# Edits to a minibinder against flavin reductase

The starting design was a helical minibinder of 79 residues, modelled against a flavin reductase from Pseudomonadota.

Target sequence: MSESVAIDRTQFREAMARLGAAVNIVTTKGPEGDVGITVSAVCSVTDDPATVLVCINRSSRQHDIFKATGVLCVNILSHKDEELSPIFAGKDNLPMPERFARAHWTRLVTGAPVLESAAASLDCKVEQTVEVGTHTVFFCAVQAIHLGSSTSGLIYHGRAYHHLHRQPQ

Starting binder sequence: RRKSREEMEEELFEAMFAEFERAVRAGEADEEFIDRFLFGLPYLALINGFPEDYAPIASDPEFRRRLKRAMRRRLREAR

Modelled complex:
């Protein structure tokens, strides 16, 4: 039989800083307008059926909106979207409409905002949620996909942003 | 409420400086890194559990200058 182990949160955060994560903006259509938040906690679950997961902090003001709408779009940022990441993390305390005004958005099938400049966008219906500690895991069935013109990526690694470009061939 | 703006500022400063300290220990920090670190500060605060109520502090030019000065001093001491 094993006992639970208390992991040092500082050591855990250092380990996660080394993982290197794609930067995303997750969006939905709220009752008072569009909302979005910068997130790196996105993972493909399976492609049959196409399913991703997204983790959102329950203390975020946007959390309850995502849960109530039951739809969200995962906008996978390209290198060109770097300036948007801190904005959707609250830079300059911009009101949500002013955040969205910094880019061009469209819609696919759920009504969640789709970032035109993204490397790819996954327009989703939330199928199930599970609460784990401070976060909710949203299991999301992909309803539509937009592939952007850029195949580059934006990565957060070692407490800074990095651009990834496919090697030329 | 217990937390003043000054208390929130000190909490954030300590946490963000500790993150920079870890980057220094990992051999990842140089003068160019400081500006990149500060550029991402709103997101770094968010993923360290600071709600968006701290975003005005993380974006405040005086707070950022204070943090930048501390980071530059720490980097010089690491040589």
């Amino acid at each position: 039989m094993s006992e639970s182990v208390a992991i040092d949160r500082t050591q855990f955060r250092e380990a996660m800083a080394r993982l290197g994560a794609a930067v995303n903006i997750v969006t939905t259509k709220g009752p008072e307008g569009d909302v979005g938040i910068t997130v790196s906690a996105v993972c493909s679950v399976t492609d049959d059926p196409a399913t991703v997961l997204v983790c959102i902090n329950r203390s975020s003001r946007q959390h309850d909106i995502f849960k109530a709408t039951g739809v969200l779009c995962v906008n996978i940022l390209s290198h060109k979207d770097e300036e948007l990441s801190p904005i959707f993390a609250g830079k300059d305390n911009l009101p949500m409409p002013e955040r969205f005004a910094r880019a061009h958005w469209t819609r696919l099938v759920t009504g969640a905002p789709v970032l035109e400049s993204a490397a790819a966008s996954l327009d989703c219906k939330v199928e199930q949620t599970v609460e784990v500690g401070t976060h909710t895991v949203f299991f999301c069935a992909v309803q539509a996909i937009h592939l952007g013109s850029s195949t580059s990526g934006l990565i957060y690694h070692g407490r800074a942003y990095h651009h990834l470009h496919r090697q030329p061939q | 409420r217990r937390k003043s703006r000054e208390e929130m500022e000190e909490e954030l400063f300590e946490a963000m400086f500790a993150e920079f300290e870890r980057a220094v220990r990992a051999g990842e920090a140089d003068e160019e890194f400081i500006d990149r670190f500060l550029f991402g500060l709103p997101y770094l605060a968010l993923i360290n559990g600071f709600p968006e109520d701290y975003a005005p502090i993380a974006s405040d030019p005086e707070f950022r200058r204070r943090l930048k000065r501390a980071m530059r001093r720490r980097l010089r001491e690491a040589r």

The binder's second helix supplied most of the interface. Its F39, P42 and L46 lay along target residues E82 to K91, while Y43, L44 and I47 gathered around target Y156. From the first helix, E19 formed a salt bridge with target R159, and from the third, E52 formed one with target R99. All structures were computed rather than measured, and every reported effect reflects a model's assessment of the interface. Each mutant was made from, and compared with, the best design so far, called the parent.

## L to Y at position 44

With L to Y at position 44, predicted binding went down sharply. Binder L44 had rested against target Y156 and R159, whereas the mutant could not be placed reliably on the target. The larger ring may not have fitted, but there were no dependable contacts to confirm this.

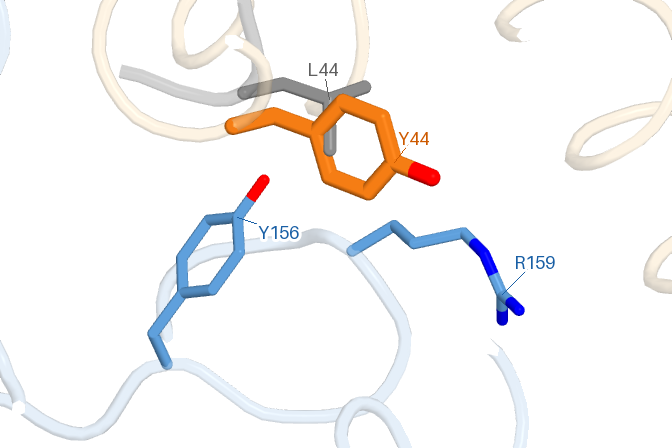
L to Y at position 44 beside target Y156 and R159, with the old side chain gray, the new one orange and target residues blue. In every panel, a dashed line is a polar contact in that particular model; the description keeps to bonds found in a majority of the models.

## L to Y at position 46 and P to Y at position 56

For L to Y at position 46 with P to Y at position 56, the prediction was reduced binding. Binder Y46 kept target I37 but exchanged A89 for a hydrogen bond to the N57 backbone, while Y56 stayed against target N93. Binder N48 also lost its side-chain hydrogen bond to target R13. Neither edit could be blamed separately.

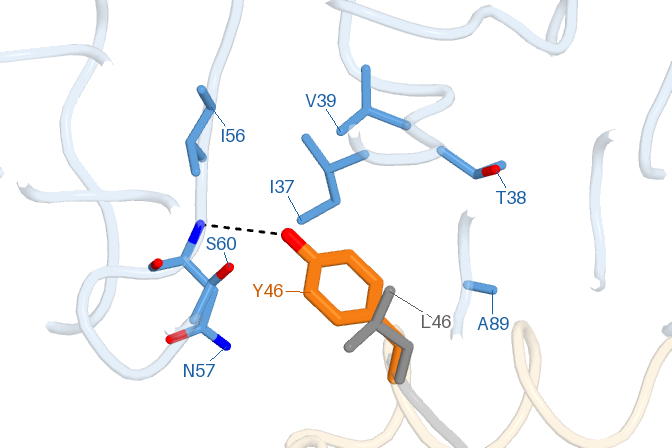
L to Y at position 46, with target I37, N57 and A89.

## Y to F at position 43

Relative to the parent, Y to F at position 43 made the modelled interaction stronger. Removing the hydroxyl cost the hydrogen bonds to target S40, but the ring kept T38, A89 and Y156 and now also lay against V39, S40 and Y161. Binder D53 gained a salt bridge with target R61. The pocket apparently suited a snug nonpolar ring better than a hydrogen-bonding one. This mutant became the parent.

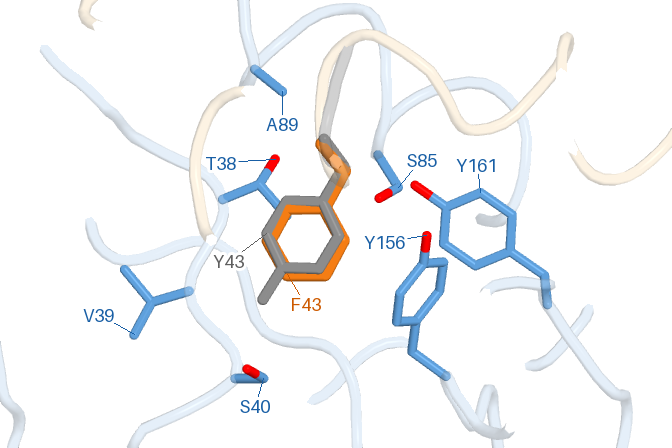
Y to F at position 43 among target T38, V39, S40, Y156 and Y161.

## E to L at position 52

In the mutant with E to L at position 52, the binder's predicted hold was weaker. Leucine reached target I37 and A89 but gave up the salt bridge with R99, suggesting that the charge pair was worth more than the added nonpolar contact.

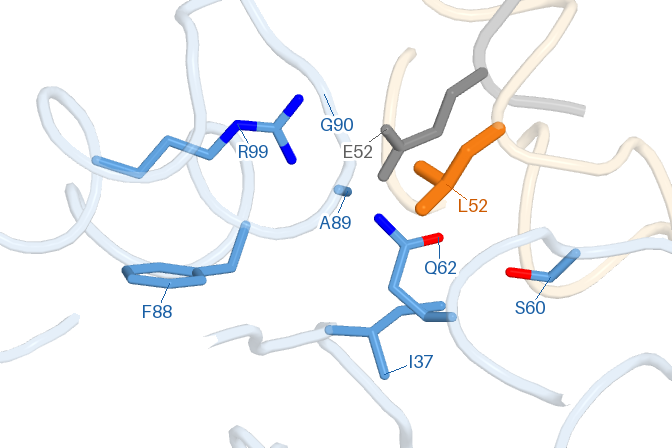
E to L at position 52, with target I37, A89 and R99.

## R to L at position 22 and P to G at position 56

The expected effect of R to L at position 22 with P to G at position 56 was stronger binding. Binder L22 kept target T10 and added contact with R159, while G56 only grazed target G90 and N93, the latter having supported the proline. Removing a positive charge near target R159 may have helped, as may freeing the backbone from proline's ring. Their contributions were not separated, and both edits were carried forward.

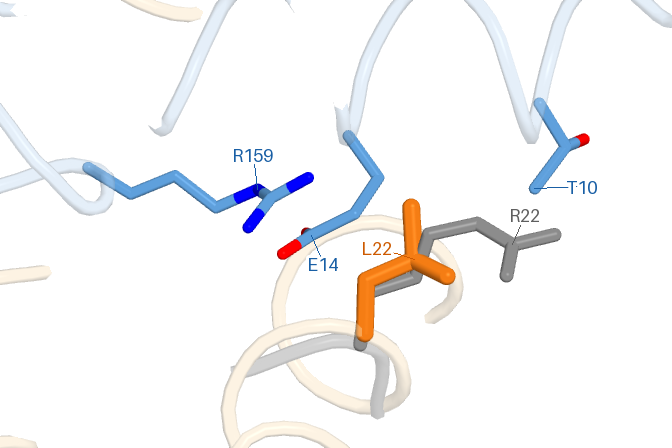
R to L at position 22, with target T10, E14 and R159.

## A to V at position 23 and F to N at position 43

With A to V at position 23 and F to N at position 43, computed binding went down. Binder position 23 remained marginal to target R159, and binder E19 lost its backbone hydrogen bond to that arginine. The small, polar N43 scarcely reached the pocket that phenylalanine had filled, a plausible though unisolated cause.

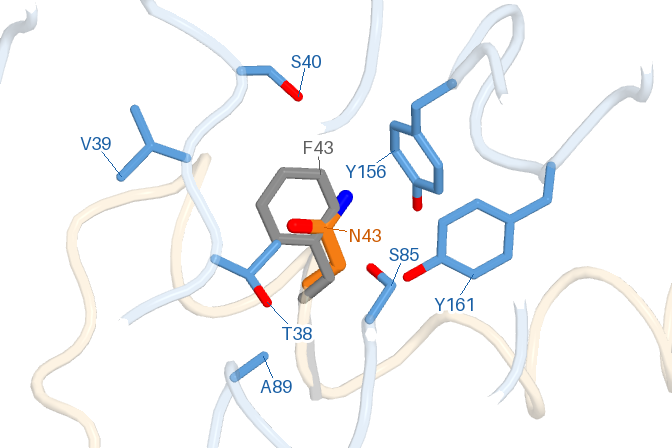
F to N at position 43 among target T38, A89, Y156 and Y161.

## F to R at position 37 and E to Q at position 52

For F to R at position 37 with E to Q at position 52, the prediction was greatly reduced binding. Binder F37 had leaned on target R159 and E52 had paired with target R99, but the mutant had no trustworthy placement. Adding a positive charge beside one arginine and removing a negative charge beside another could both have contributed.

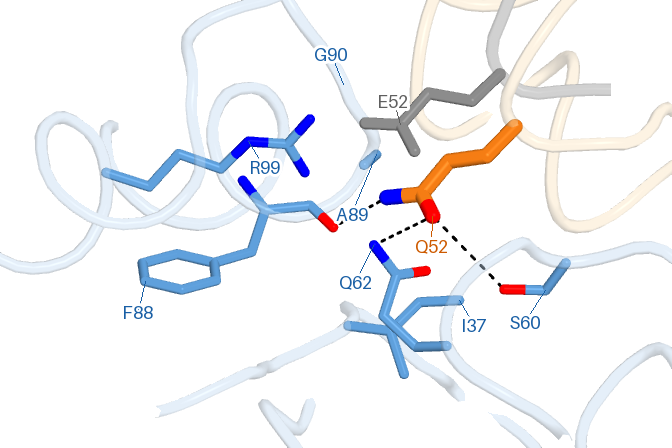
E to Q at position 52, with target Q62, G90 and R99.

## E to A at position 62

Relative to the parent, E to A at position 62 made the predicted interaction neither appreciably stronger nor weaker. This position on the binder's fourth helix had no persistent target contact with either side chain. The edit was not kept.

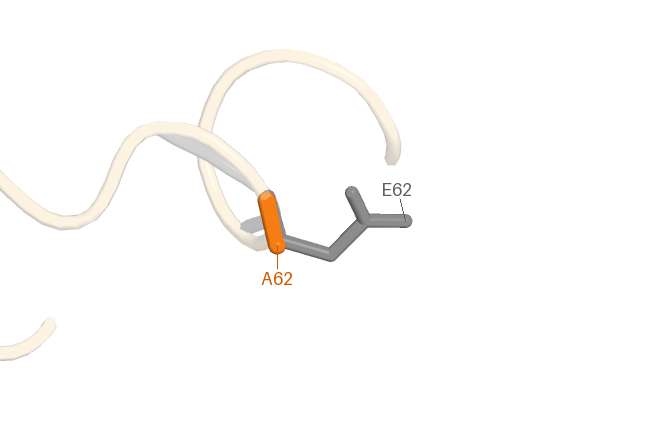
E to A at position 62, with no target residue near enough to draw.

## E to K at position 19

In the mutant with E to K at position 19, the modelled hold on the target was weaker. Lysine still touched target R159 but lost the salt bridge and backbone hydrogen bond, and brought positive charge near both R159 and R13. Binder L22 also lost its contacts. Repulsion from these target arginines was a likely explanation.

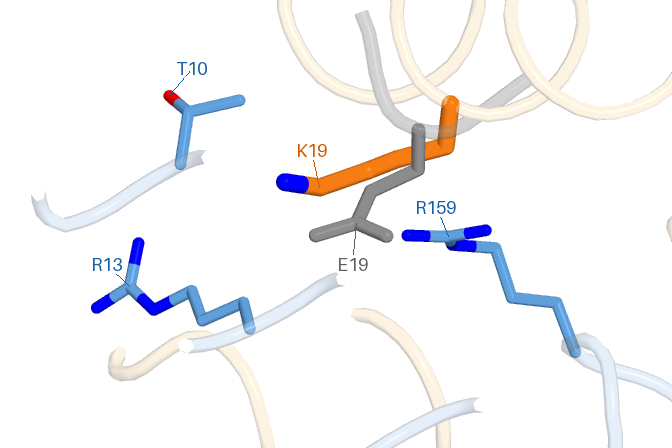
E to K at position 19, with target T10, R13 and R159.

## L to V at position 22 and I to L at position 47

The expected effect of L to V at position 22 with I to L at position 47 was essentially unchanged binding. Binder V22 kept target R159 and traded T10 for E14, while L47 preserved the contact with target Y156. These conservative edits seemed tolerated together, but the parent was retained.

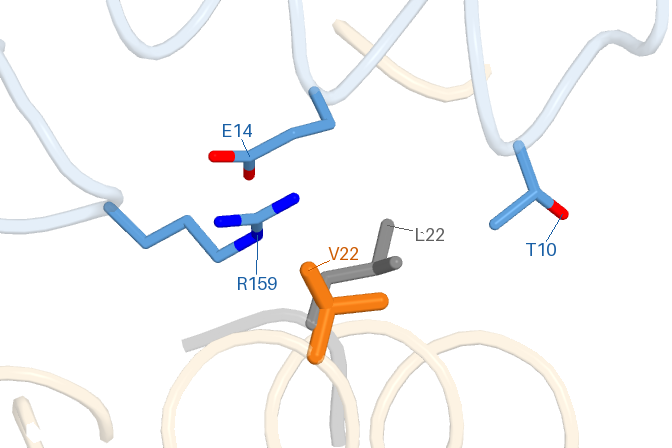
L to V at position 22, with target T10, E14 and R159.

## A to E at position 26 and L to V at position 44

With A to E at position 26 and L to V at position 44, predicted binding fell steeply. Binder E26 gained a salt bridge with target R18 but pressed against the like-charged E14, which alanine had only brushed. Binder V44 kept a faint contact with target Y156 and lost that with R159. Repulsion, the shorter side chain or valine's poorer fit to a helix could each have mattered.

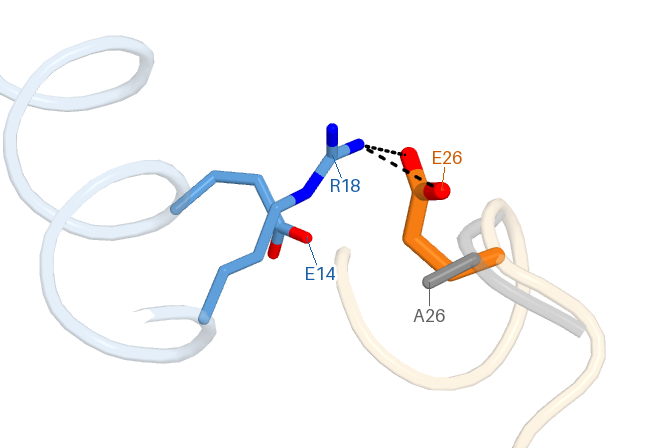
A to E at position 26, with target E14 and R18.

## P to L at position 42 and S to Y at position 59

For P to L at position 42 with S to Y at position 59, the prediction was much weaker binding. Binder L42 kept target K91 but exchanged P86 for A89 and G90, and Y59 lost serine's hydrogen bond to the target D92 backbone. Binder F43 and L46 lost target A89 and I37, respectively, suggesting that added bulk along this loop unsettled the second helix.

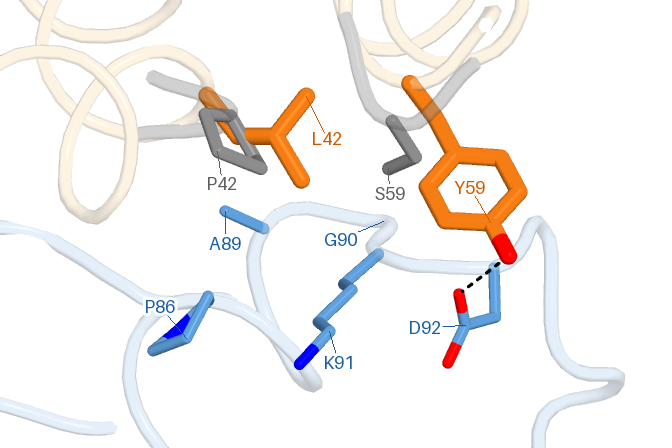
P to L at position 42 and S to Y at position 59, with target P86 and A89 to D92.

## G to L at position 49

Relative to the parent, G to L at position 49 made the computed interaction weaker. Glycine had skimmed target N57, and leucine added only glancing contacts with T134 and H135, which did not explain the loss. This binder loop may have needed glycine's backbone freedom.

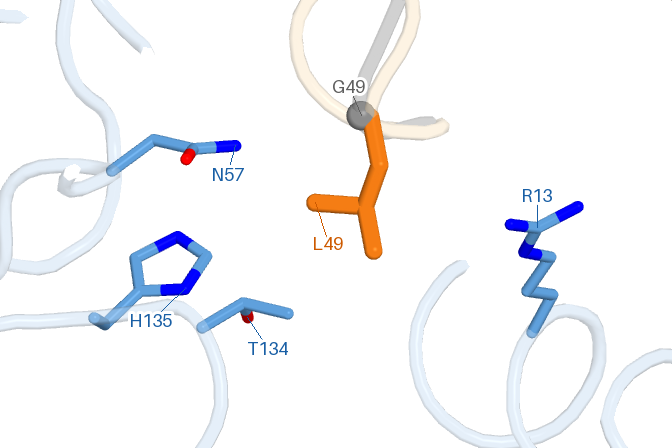
G to L at position 49, with target N57, T134 and H135.

## A to G at position 55

In the mutant with A to G at position 55, the predicted hold was stronger. Alanine had sat against target G90, whereas glycine lay lightly along A89 to N93. Binder G56 gained a backbone-to-backbone hydrogen bond with target G90, and binder S59 gained a hydrogen bond to target D92, although F43 lost target A89. Removing the methyl group probably let the third helix settle against the loop. This mutant became the parent.

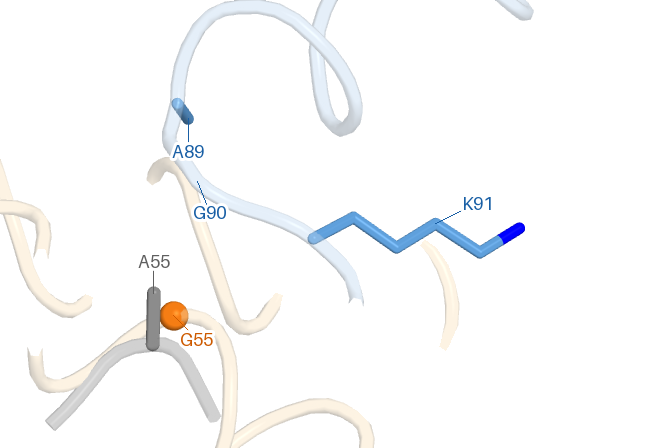
A to G at position 55, with target A89, G90 and K91.

## A to V at position 23 and I to E at position 47

With A to V at position 23 and I to E at position 47, modelled binding stayed about level. Binder V23 rested on target R159, and E47 exchanged contact with target Y156 for a hydrogen bond to S40. Binder F33 reached target A160, while E19 lost its backbone hydrogen bond to target R159. Gains and losses may have cancelled, and neither edit was kept.

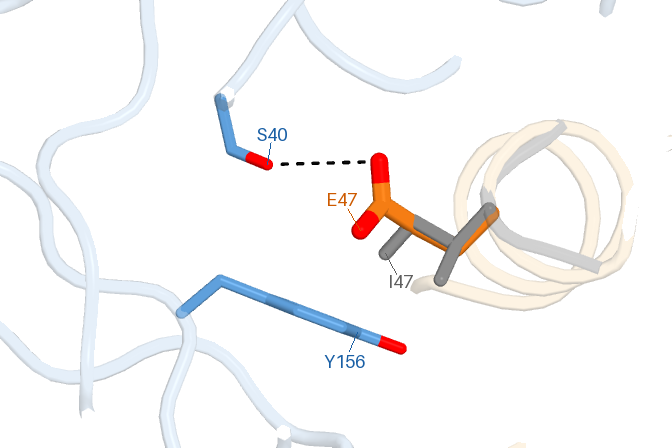
I to E at position 47, with target S40 and Y156.

## F to I at position 43 and G to H at position 55

For F to I at position 43 with G to H at position 55, the prediction was a large loss of binding. Binder I43 reached target V23 but lost V39 and S40. Binder H55 hydrogen-bonded to the target A89 backbone, yet G56 lost its bonds to target G90 and N93, and L46 lost target I37. Poorer pocket filling and crowding at the loop were both plausible.

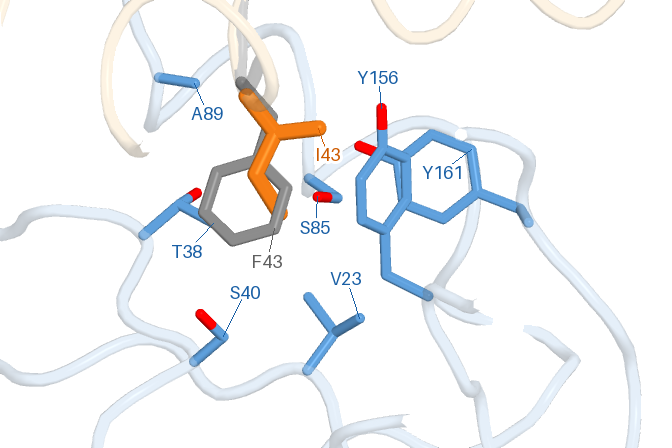
F to I at position 43 among target V23, T38, Y156 and Y161.

## E to A at position 19 and P to Y at position 42

The expected effect of E to A at position 19 with P to Y at position 42 was far weaker binding. Binder A19 lost the salt bridge and hydrogen bond to target R159. Binder Y42 kept proline's target partners, P86, A89 and K91, but G56 lost its bonds to target G90 and N93, perhaps displaced by the ring. Either edit could have been responsible.

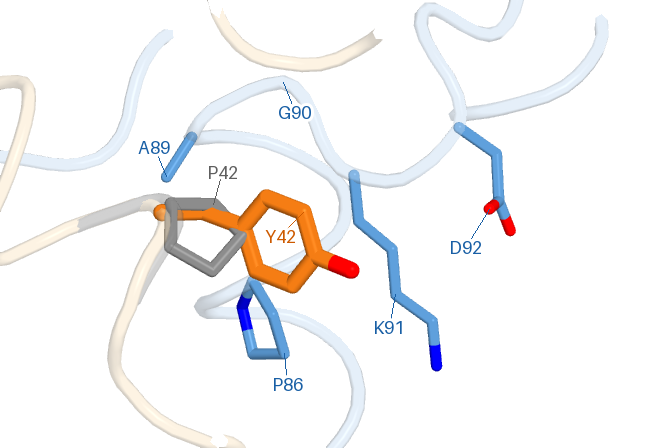
P to Y at position 42, with target P86, A89 and K91.

## The resulting design and the target's preferences

The best design combined Y to F at position 43, R to L at position 22, P to G at position 56 and A to G at position 55. Its predicted binding was far stronger than that of the start, and its interface was modelled with confidence.

Final binder sequence: RRKSREEMEEELFEAMFAEFELAVRAGEADEEFIDRFLFGLPFLALINGFPEDYGGIASDPEFRRRLKRAMRRRLREAR

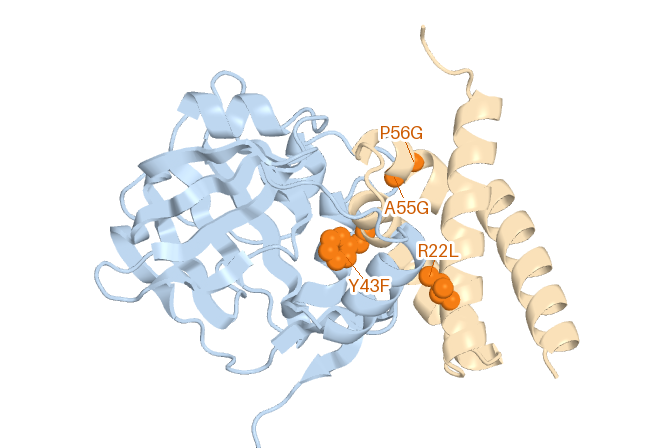
The final complex, with the target pale blue, the binder pale orange and side chains that differ from the start as orange spheres.

The predictions favored a nonpolar second-helix face centred on binder F43, in the pocket formed by target T38 to S40, Y156 and Y161. Phenylalanine outperformed tyrosine, and asparagine and isoleucine appeared only in weaker double mutants. Binder L44 did not tolerate tyrosine, and paired edits argued less directly for keeping F37, P42 and L46. Binder F39 and N48 also contacted the target but were never varied.

Around this core, the predictions favored glutamates at binder positions 19 and 52, facing target R159 and R99, and a modest nonpolar residue at position 22. Against the target loop from G90 to N93, they favored glycines at binder positions 55 and 56 and serine at 59, which allowed hydrogen bonds to the loop. They argued against positive charge near the target's arginines, loss of either glutamate's salt bridge, and added bulk along that loop or at binder G49.